# Designing a minibinder against Elsinoe australis cutinase

How can a small protein grip a patch of loops and short helices where leucine, valine and alanine mingle with polar groups? Greasy side chains need close neighbours, while polar groups shut off from water need hydrogen-bond partners. The target that poses this problem is cutinase from the fungus Elsinoe australis, and the binder is a helical protein of 85 residues.

Target sequence: MKFNLALLGLAGLAAANPIPEAAPDATPEVTPEAAAVLEARQLVGSTANELVNGACRRITFIWARGSTEPGNLGSTLGPDVCSGLKSRFGSGNVACQGIGGPYTAALGDNALPQGTTQAAINEGVRLYNLASTKCPQTEIVGGGYSQGGAVTHGLARALSSTVRGRVSGLLTFGDTRNRQDGGRIPPFPASQTRIICTALDPICNGQLLVTLAHLSYGDDVPEGVNFLAGRINA

Starting binder: DDEIEYVVGKLMQLAQRGFSKEEILAAILALLFQVKNPKVKRILEEFYEEVEKSDGDDVRLKPILFKYINKFFYLAIEEFLEEEQ

Structure prediction before any mutation:
Amino acid sequence: MKFNLALLGLAGLAAANPIPEAAPDATPEVTPEAAAVLEARQLVGSTANELVNGACRRITFIWARGSTEPGNLGSTLGPDVCSGLKSRFGSGNVACQGIGGPYTAALGDNALPQGTTQAAINEGVRLYNLASTKCPQTEIVGGGYSQGGAVTHGLARALSSTVRGRVSGLLTFGDTRNRQDGGRIPPFPASQTRIICTALDPICNGQLLVTLAHLSYGDDVPEGVNFLAGRINA
Amino acid sequence: DDEIEYVVGKLMQLAQRGFSKEEILAAILALLFQVKNPKVKRILEEFYEEVEKSDGDDVRLKPILFKYINKFFYLAIEEFLEEEQ
């Protein structure tokens, strides 16, 4: 009976005028500096295969998306970090690559002992190995968001010492393995890693509970880009 | 379950961009027409009723949205654990 009322509600919704975002008509003006950042960010979609499909570039950025995110780069932080690096170093100097394929970013996989599947970790390792062998001159940086943090922690342990030595820096946000690895990404030294976790995000304290804090790392992307940029040429 | 992943993905996107009561209700109705799993349908109906009864204030809408995101998140975990048996 309640289903029938909900279905009738859809018909009424279809007849109504579009409901704009509840925000007032007087949205804040975008500054010229903010417009330039937004424009650069919008040039990068949710899928990036510039390592696999393209010529070698000076910098290779490999990213693990969060659970449920589209493509292989995701829809939130991956594109923004990629865009930030391209803005900093020149688009032709940065190859962005998402970890996809066997990494499905499934919600249930967060319950696994490593916080993700071995298949996801293996795919991450495969791409870092590919960067190292295909592009001997590239500087490798990478990271992940949410479950993608677990992928990053897993691959960090699984990389050979040779390929790990090719990695200049790792960056994570809302990292599901932050507590379990003590705020570090072993075996990388602390100077080569940055975990951006707010104290308000239970995910960063080992709890599988999504709050607004877990979705609020967008403002921290510039800090993350600055960290990776500092590792590049360090 | 593909349906649970799809629902959580859409609700996470909605949570990130901001929303009105009308936008949430429209999203839930669209999801109800797309999903077939009875557990997912029942949770979406509870979600719809709770949003409909609210006064539309952001203070109340965000906690409701995250309550149901997490209900679907734990449904995905429960189904994963059942497959382990």

All structures and binding effects here are computed estimates that only experiments could confirm. Each mutant is made from, and compared with, the best design so far, called the template. Edits are always to the binder.

## Mutant 1

Problem: In the binder's first helix, Ala15 grazes target Leu215 and Arg17 has no steady contact. What do A15W and R17K do?

Solution: The pair is predicted to be very harmful, and no reliable pose emerges. Tryptophan may be too bulky here, but neither edit is tested alone.

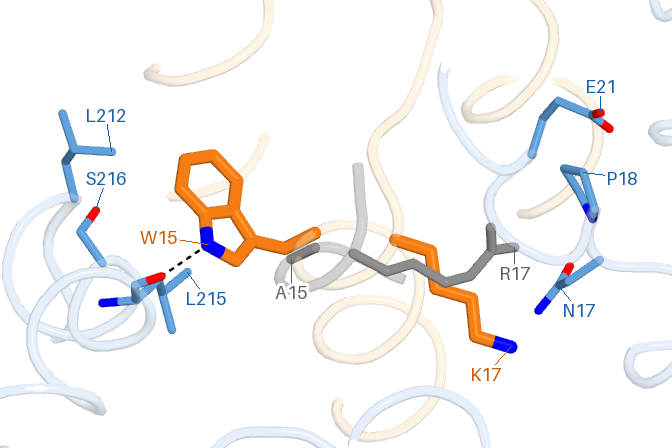
R17K and A15W near target Leu212 and Leu215, with old side chains gray, new ones orange and target residues blue. In every panel, a dashed line is a polar contact in that particular model; the text goes by what most predictions agree on, which may be fewer bonds.

## Mutant 2

Problem: Binder Ala26 brushes target Leu13. Asn70, in the binder's fourth helix, lies against target Leu209 and Val210 and hydrogen-bonds to the latter's backbone. How do A26V and N70S fare?

Solution: They are predicted to be very harmful. Val26 has no lasting contact, and Ser70 keeps the hydrogen bond but loses the packing as the binder shifts. Serine may be too short to do both jobs.

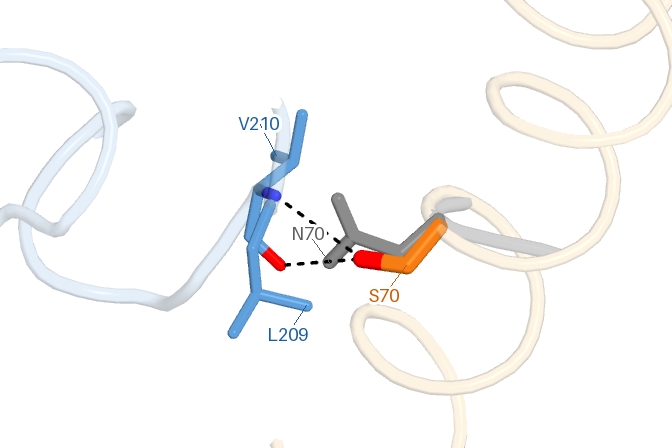
N70S beside target Leu209 and Val210, with the old binder overlaid on the new pose.

## Mutant 3

Problem: Binder Glu5 rests on target Ala106 and Leu107, hydrogen-bonding to the Leu107 backbone. Binder Ser20 is free in a loop, and Ile69 meets target Val210. What follows from E5D, S20R and I69K?

Solution: The combination is predicted to be severely harmful, leaving no dependable pose. Placing a charged lysine against a valine is a plausible cause, though unproven.

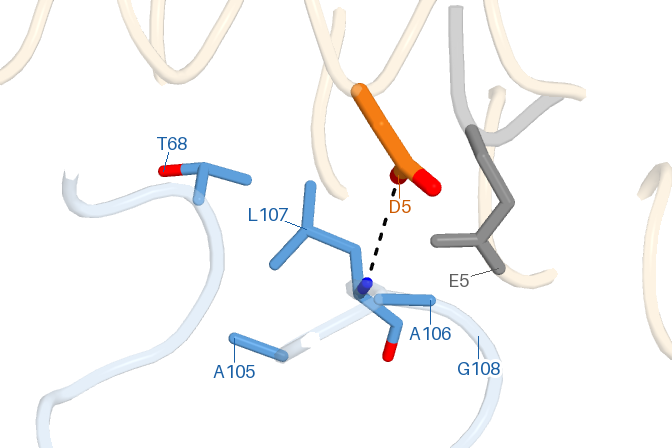
E5D near target Ala106 and Leu107.

## Mutant 4

Problem: Binder Glu5 and Ala76 both touch target Leu107. What happens with E5Q and A76P?

Solution: The effect is predicted to be strongly harmful. Gln5 keeps the hydrogen bond and packs against target Thr68, and Pro76 still meets Leu107, but binder Phe73 and Phe80 lose contacts. Proline probably distorts the fourth helix, which carries both.

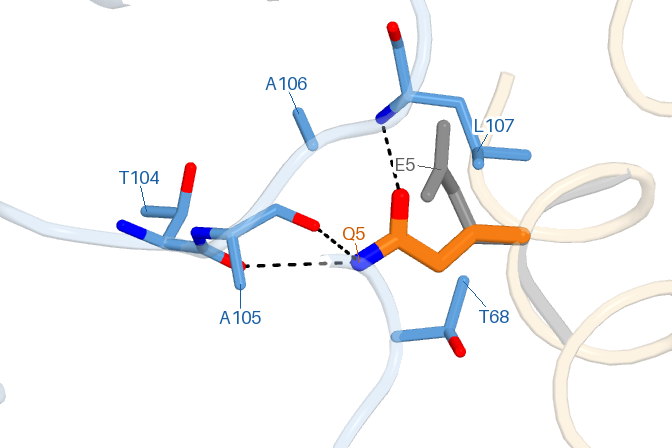
E5Q near target Thr68, Ala106 and Leu107, with the old binder overlaid.

## Mutant 5

Problem: Binder Leu29 touches target Leu10, Phe66 covers target Val210, Thr211, Leu212 and Leu215, and Asn70 grips the adjoining target loop. How do L29A, F66M and N70D compare?

Solution: This mutant is predicted to be very harmful. Ala29 loses its contact, while Met66 retains all its partners. Asp70 keeps only the hydrogen bond, as serine did, and its charge may sit poorly beside the greasy loop.

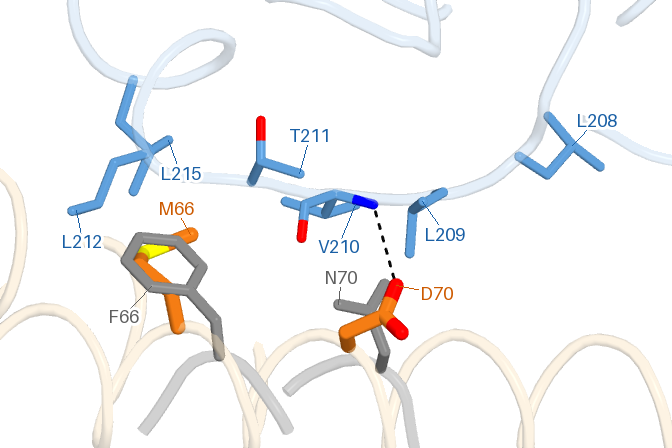
F66M and N70D along target Leu208 to Leu212 and Leu215.

## Mutant 6

Problem: Binder Ser20 has no partner, Phe66 spans the patch around target Leu212, and Phe80 lies on target Gly108 and Leu112. What do S20G, F66V and F80V do?

Solution: They are predicted to be harmless, with no real gain, so the template stays. Val66 reaches only Thr211 and Leu212, while Val80 keeps both contacts. Neither aromatic ring seems essential, although new contacts from binder Lys62, Ile77 and Glu84 may compensate.

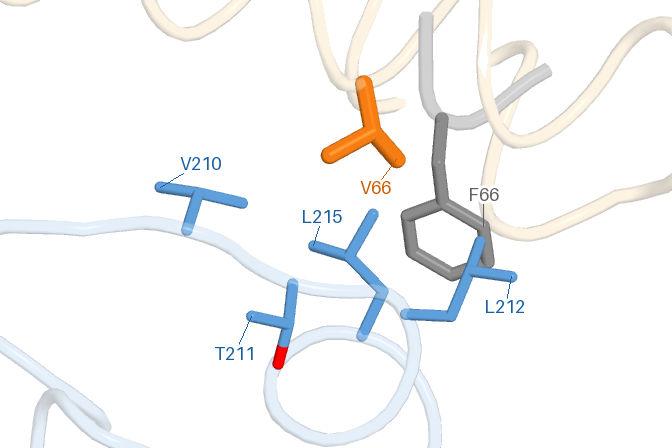
F66V facing target Val210, Thr211, Leu212 and Leu215.

## Mutant 7

Problem: Binder Gly18 and Glu23 have no steady target contact, while Ala76 touches target Leu107. What comes of G18S, E23W and A76V?

Solution: The set is predicted to be highly harmful. Trp23 skims target Ala34, Val76 stays on Leu107, and binder Tyr74 stops packing against target Leu208. These small changes explain little, though valine, like proline, suits a helix less well than alanine.

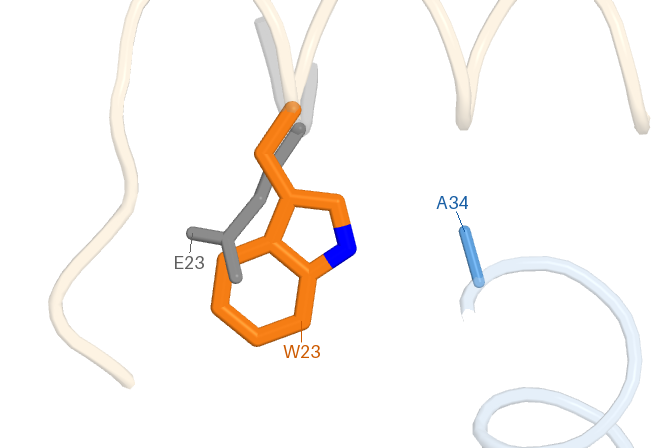
E23W near target Ala34, with the old binder overlaid.

## Mutant 8

Problem: Binder Met12 nestles against target Val210 and Leu215, and Phe80 against target Gly108 and Leu112. What is the effect of M12R with F80V?

Solution: The pair is predicted to be harmless but no better. Arg12 leaves Val210, keeps Leu215, and hydrogen-bonds to target Thr68, Tyr145 and the Ser67 backbone. Val80 holds its contacts. The polar gains may just repay the lost packing and the cost of burying a charge.

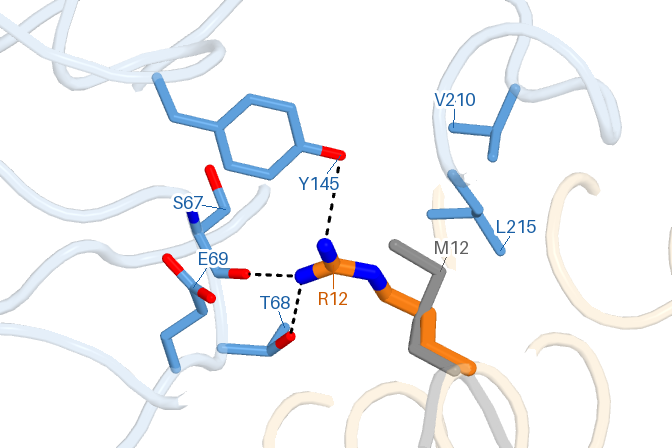
M12R among target Ser67, Thr68, Tyr145, Val210 and Leu215.

## Mutant 9

Problem: Binder Glu23 is unpartnered, Phe33 touches target Leu10, and Phe73 sits among target Leu107, Asn110, Leu208 and Val210. How do E23Y, F33Y and F73H fare?

Solution: Together they are predicted to be very harmful. Neither new tyrosine holds the target. His73 gains a hydrogen bond to the Leu208 backbone, but binder Tyr74 loses its own, and His73 no longer packs against Asn110 or Val210. A smaller, polar ring probably fills this hollow poorly.

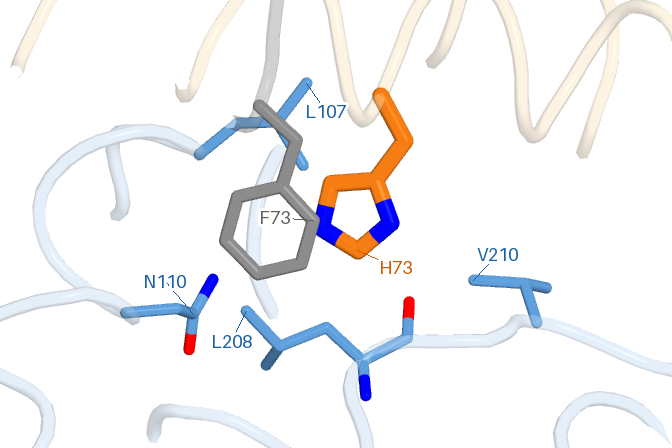
F73H among target Leu107, Asn110, Leu208 and Val210.

## Mutant 10

Problem: Binder Met12 and Asn70 both touch target Val210, whereas Glu22 has no stable contact. What do M12W, E22Y and N70F bring?

Solution: The result is predicted to be severely harmful, with no trustworthy pose. Two large rings may crowd Val210, and phenylalanine cannot supply asparagine's side-chain hydrogen bond.

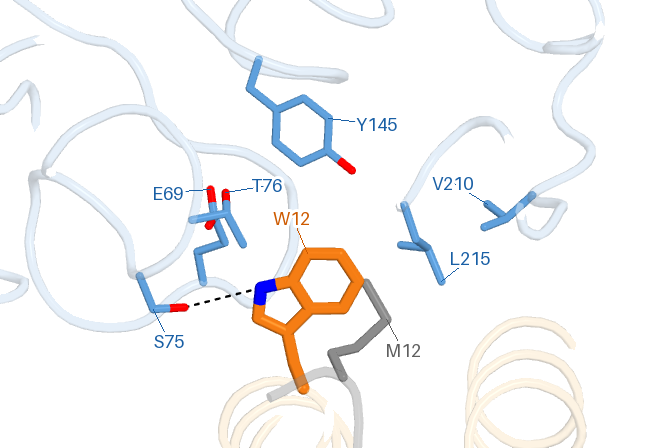
M12W near target Tyr145, Val210 and Leu215.

## Mutant 11

Problem: Binder Glu5 contacts target Ala106 and Leu107, and Asp57 sits in a binder loop with no steady target contact. What do E5D and D57K do?

Solution: They are predicted to be helpful, and this mutant becomes the template. The pose shifts, but Asp5 keeps the same contacts and Lys57 makes none, so the contacts leave the gain unexplained. A snugger backbone hydrogen bond or a reduced negative charge could contribute. E5D alone now seems an unlikely cause of mutant 3's setback.

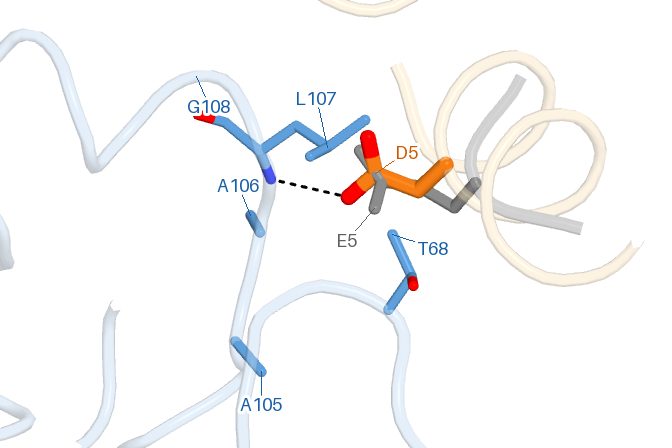
E5D beside target Thr68, Ala106 and Leu107.

## Mutant 12

Problem: Binder Asp5 holds target Ala106 and Leu107, Ala15 grazes target Leu215, and Phe73 bridges target Leu107, Asn110, Leu208 and Val210. What follows from D5N, A15W and F73V?

Solution: This trio is predicted to be very harmful. Asn5 keeps the hydrogen bond but stops packing on Leu107, Trp15 meets target Leu212 and Leu215, and Val73 reaches only Leu107. An underfilled hollow is a likely cause, although A15W has now appeared in two poor mutants.

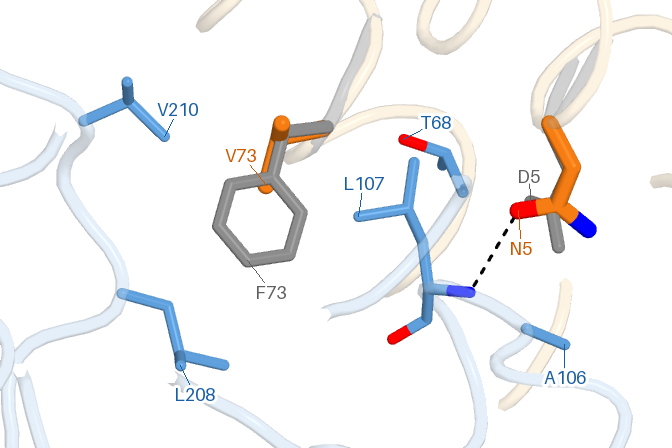
F73V and D5N near target Ala106, Leu107, Leu208 and Val210, with the old binder overlaid.

## Mutant 13

Problem: Binder Gly9 brushes target Thr68, Gln16 touches target Leu215, and Phe80 lies on target Gly108 and Leu112. How do G9H, Q16R and F80K fare?

Solution: The edits are predicted to be helpful, and all three join the template. His9 hydrogen-bonds to the Thr68 backbone. Arg16 keeps Leu215, adds target Thr76 and hydrogen-bonds to target Tyr145. Lys80 retains its packing and forms a salt bridge with target Asp109, while binder Glu84 reaches Leu112. Adding polar partners without giving up packing probably helps, but no single edit can take the credit.

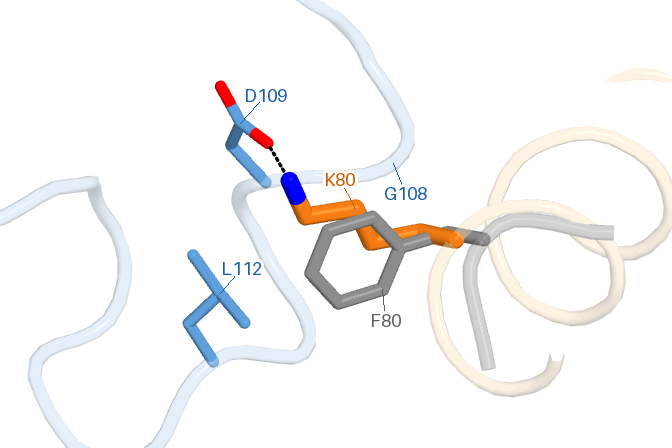
F80K beside target Gly108, Asp109 and Leu112.

## Mutant 14

Problem: Binder Met12 touches target Val210 and Leu215, Lys62 skims target Leu212, and Phe73 fills the hollow between target Leu107 and Leu208. What about M12R, K62R and F73I?

Solution: They are predicted to be harmful. Arg62 packs against Leu212, but Arg12 trades Val210 for a hydrogen bond to the target's Ser67 backbone, and Ile73 loses target Asn110 and Leu208. Since M12R was tolerated earlier, losing the ring is the likelier cause.

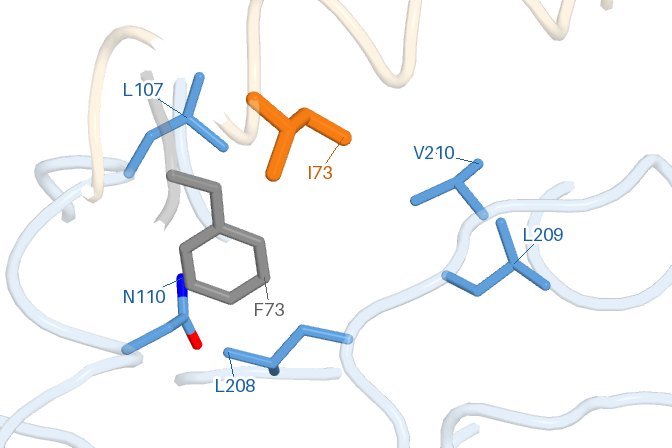
F73I among target Leu107, Asn110, Leu208 and Val210.

## Mutant 15

Problem: Binder Pro63 and Glu83 lack steady contacts, while Ile77 now touches target Ala111 and Leu208. What do P63A, I77V and E83S change?

Solution: The mutant is predicted to be harmless, leaving the template in place. Val77 keeps Ala111, but both it and binder Tyr74 stop packing against Leu208. Those contacts appear dispensable.

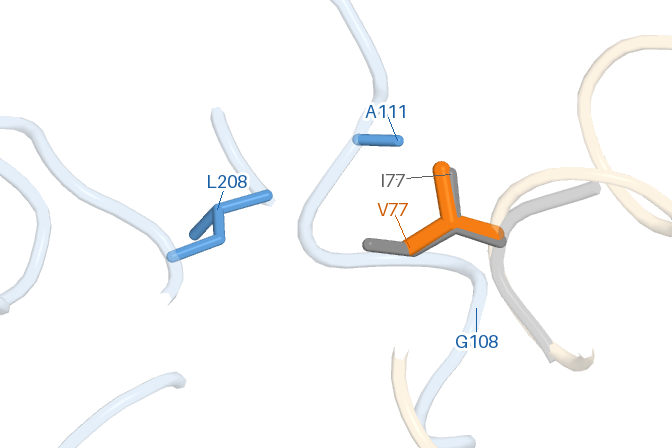
I77V near target Ala111 and Leu208.

## Mutant 16

Problem: Binder Gln13 and Arg17 have no firm partners, and Ile77 lies against target Ala111 and Leu208. How do Q13K, R17Y and I77Y compare?

Solution: Their joint effect is predicted to be harmful. Lys13 and Tyr17 reach target Leu38, and Tyr77 adds target Gly108 and Asn110. However, binder Met12 and Ile69 lose target Val210, and Phe73 loses Asn110. The new contacts may pull or wedge the binder off its central seat.

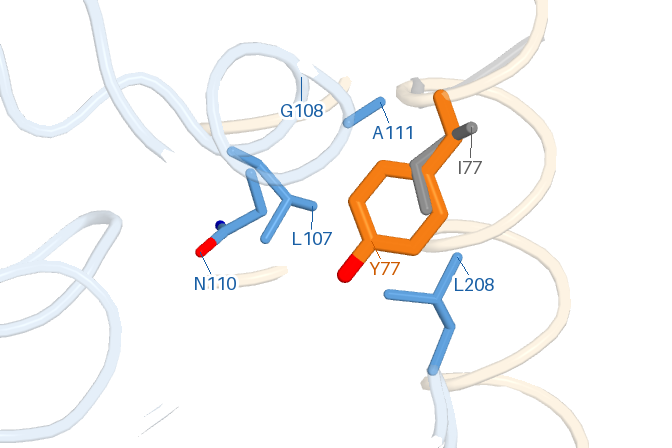
I77Y near target Gly108, Asn110, Ala111 and Leu208, with the old binder overlaid.

## Mutant 17

Problem: Binder Phe66 covers target Val210, Thr211, Leu212 and Leu215. Binder Tyr74 hydrogen-bonds to the backbone of target Leu208 and packs against it, and Ile77 touches Leu208 and target Ala111. What do F66L, Y74M and I77V do?

Solution: They are predicted to be harmless, without improving on the template. Leu66 keeps Thr211 and Leu212, Met74 loses contact, and Val77 keeps Ala111. Binder Asp5 and His9 pick up target Ala106 and Pro70 respectively, perhaps offsetting the losses.

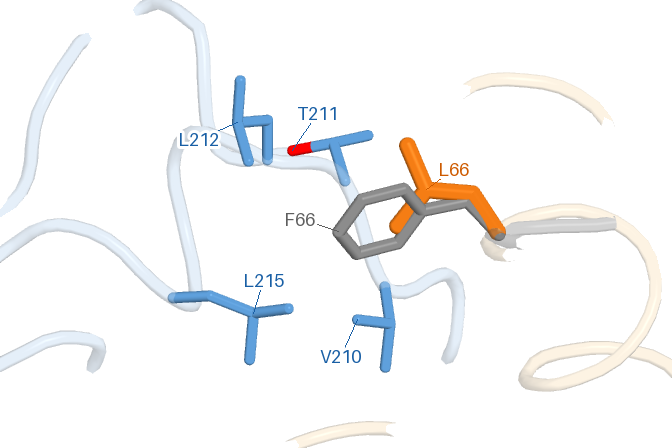
F66L near target Val210, Thr211, Leu212 and Leu215, with the old binder overlaid.

## What the target wants

Mutant 13 is the best design, carrying E5D, G9H, Q16R, D57K and F80K. It is predicted to improve on the start, with a confidently modelled interface.

Final binder: DDEIDYVVHKLMQLARRGFSKEEILAAILALLFQVKNPKVKRILEEFYEEVEKSDGKDVRLKPILFKYINKFFYLAIEEKLEEEQ

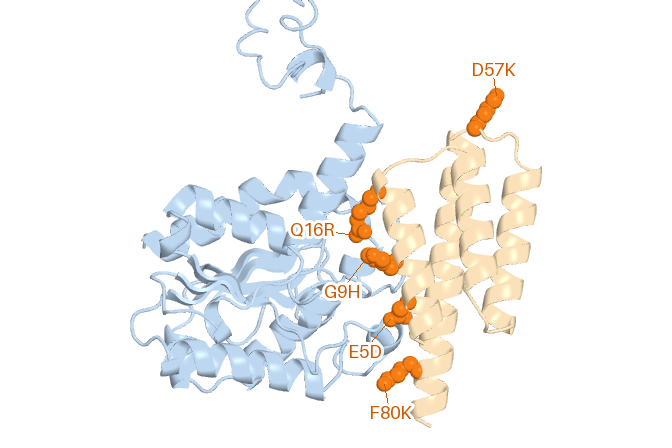
The final complex, with the target pale blue, the binder pale orange and side chains changed from the start as orange spheres.

The predictions favor a hydrophobic centre built from the binder's first and fourth helices. Binder Phe73 bridges target Leu107, Leu208 and Val210, with Val8 and Ala76 supporting it on Leu107, and Met12 and Ile69 on Val210. Binder Asn70 both packs and hydrogen-bonds to the Val210 backbone. Every mutant replacing Phe73 or Asn70 fares worse, though always with other edits present. Binder positions 66 and 77 accept smaller nonpolar side chains, and Tyr74 appears replaceable.

Around that centre, the predictions favor polar side chains with specific partners: binder Asp5 and His9 for the backbone of target Leu107 and Thr68, Arg16 for target Tyr145, and Lys80 for target Asp109. They suggest avoiding tryptophan at binder positions 12 and 15, lysine at 69, proline or valine at 76, and extra contacts that come at the cost of the grip on target Val210.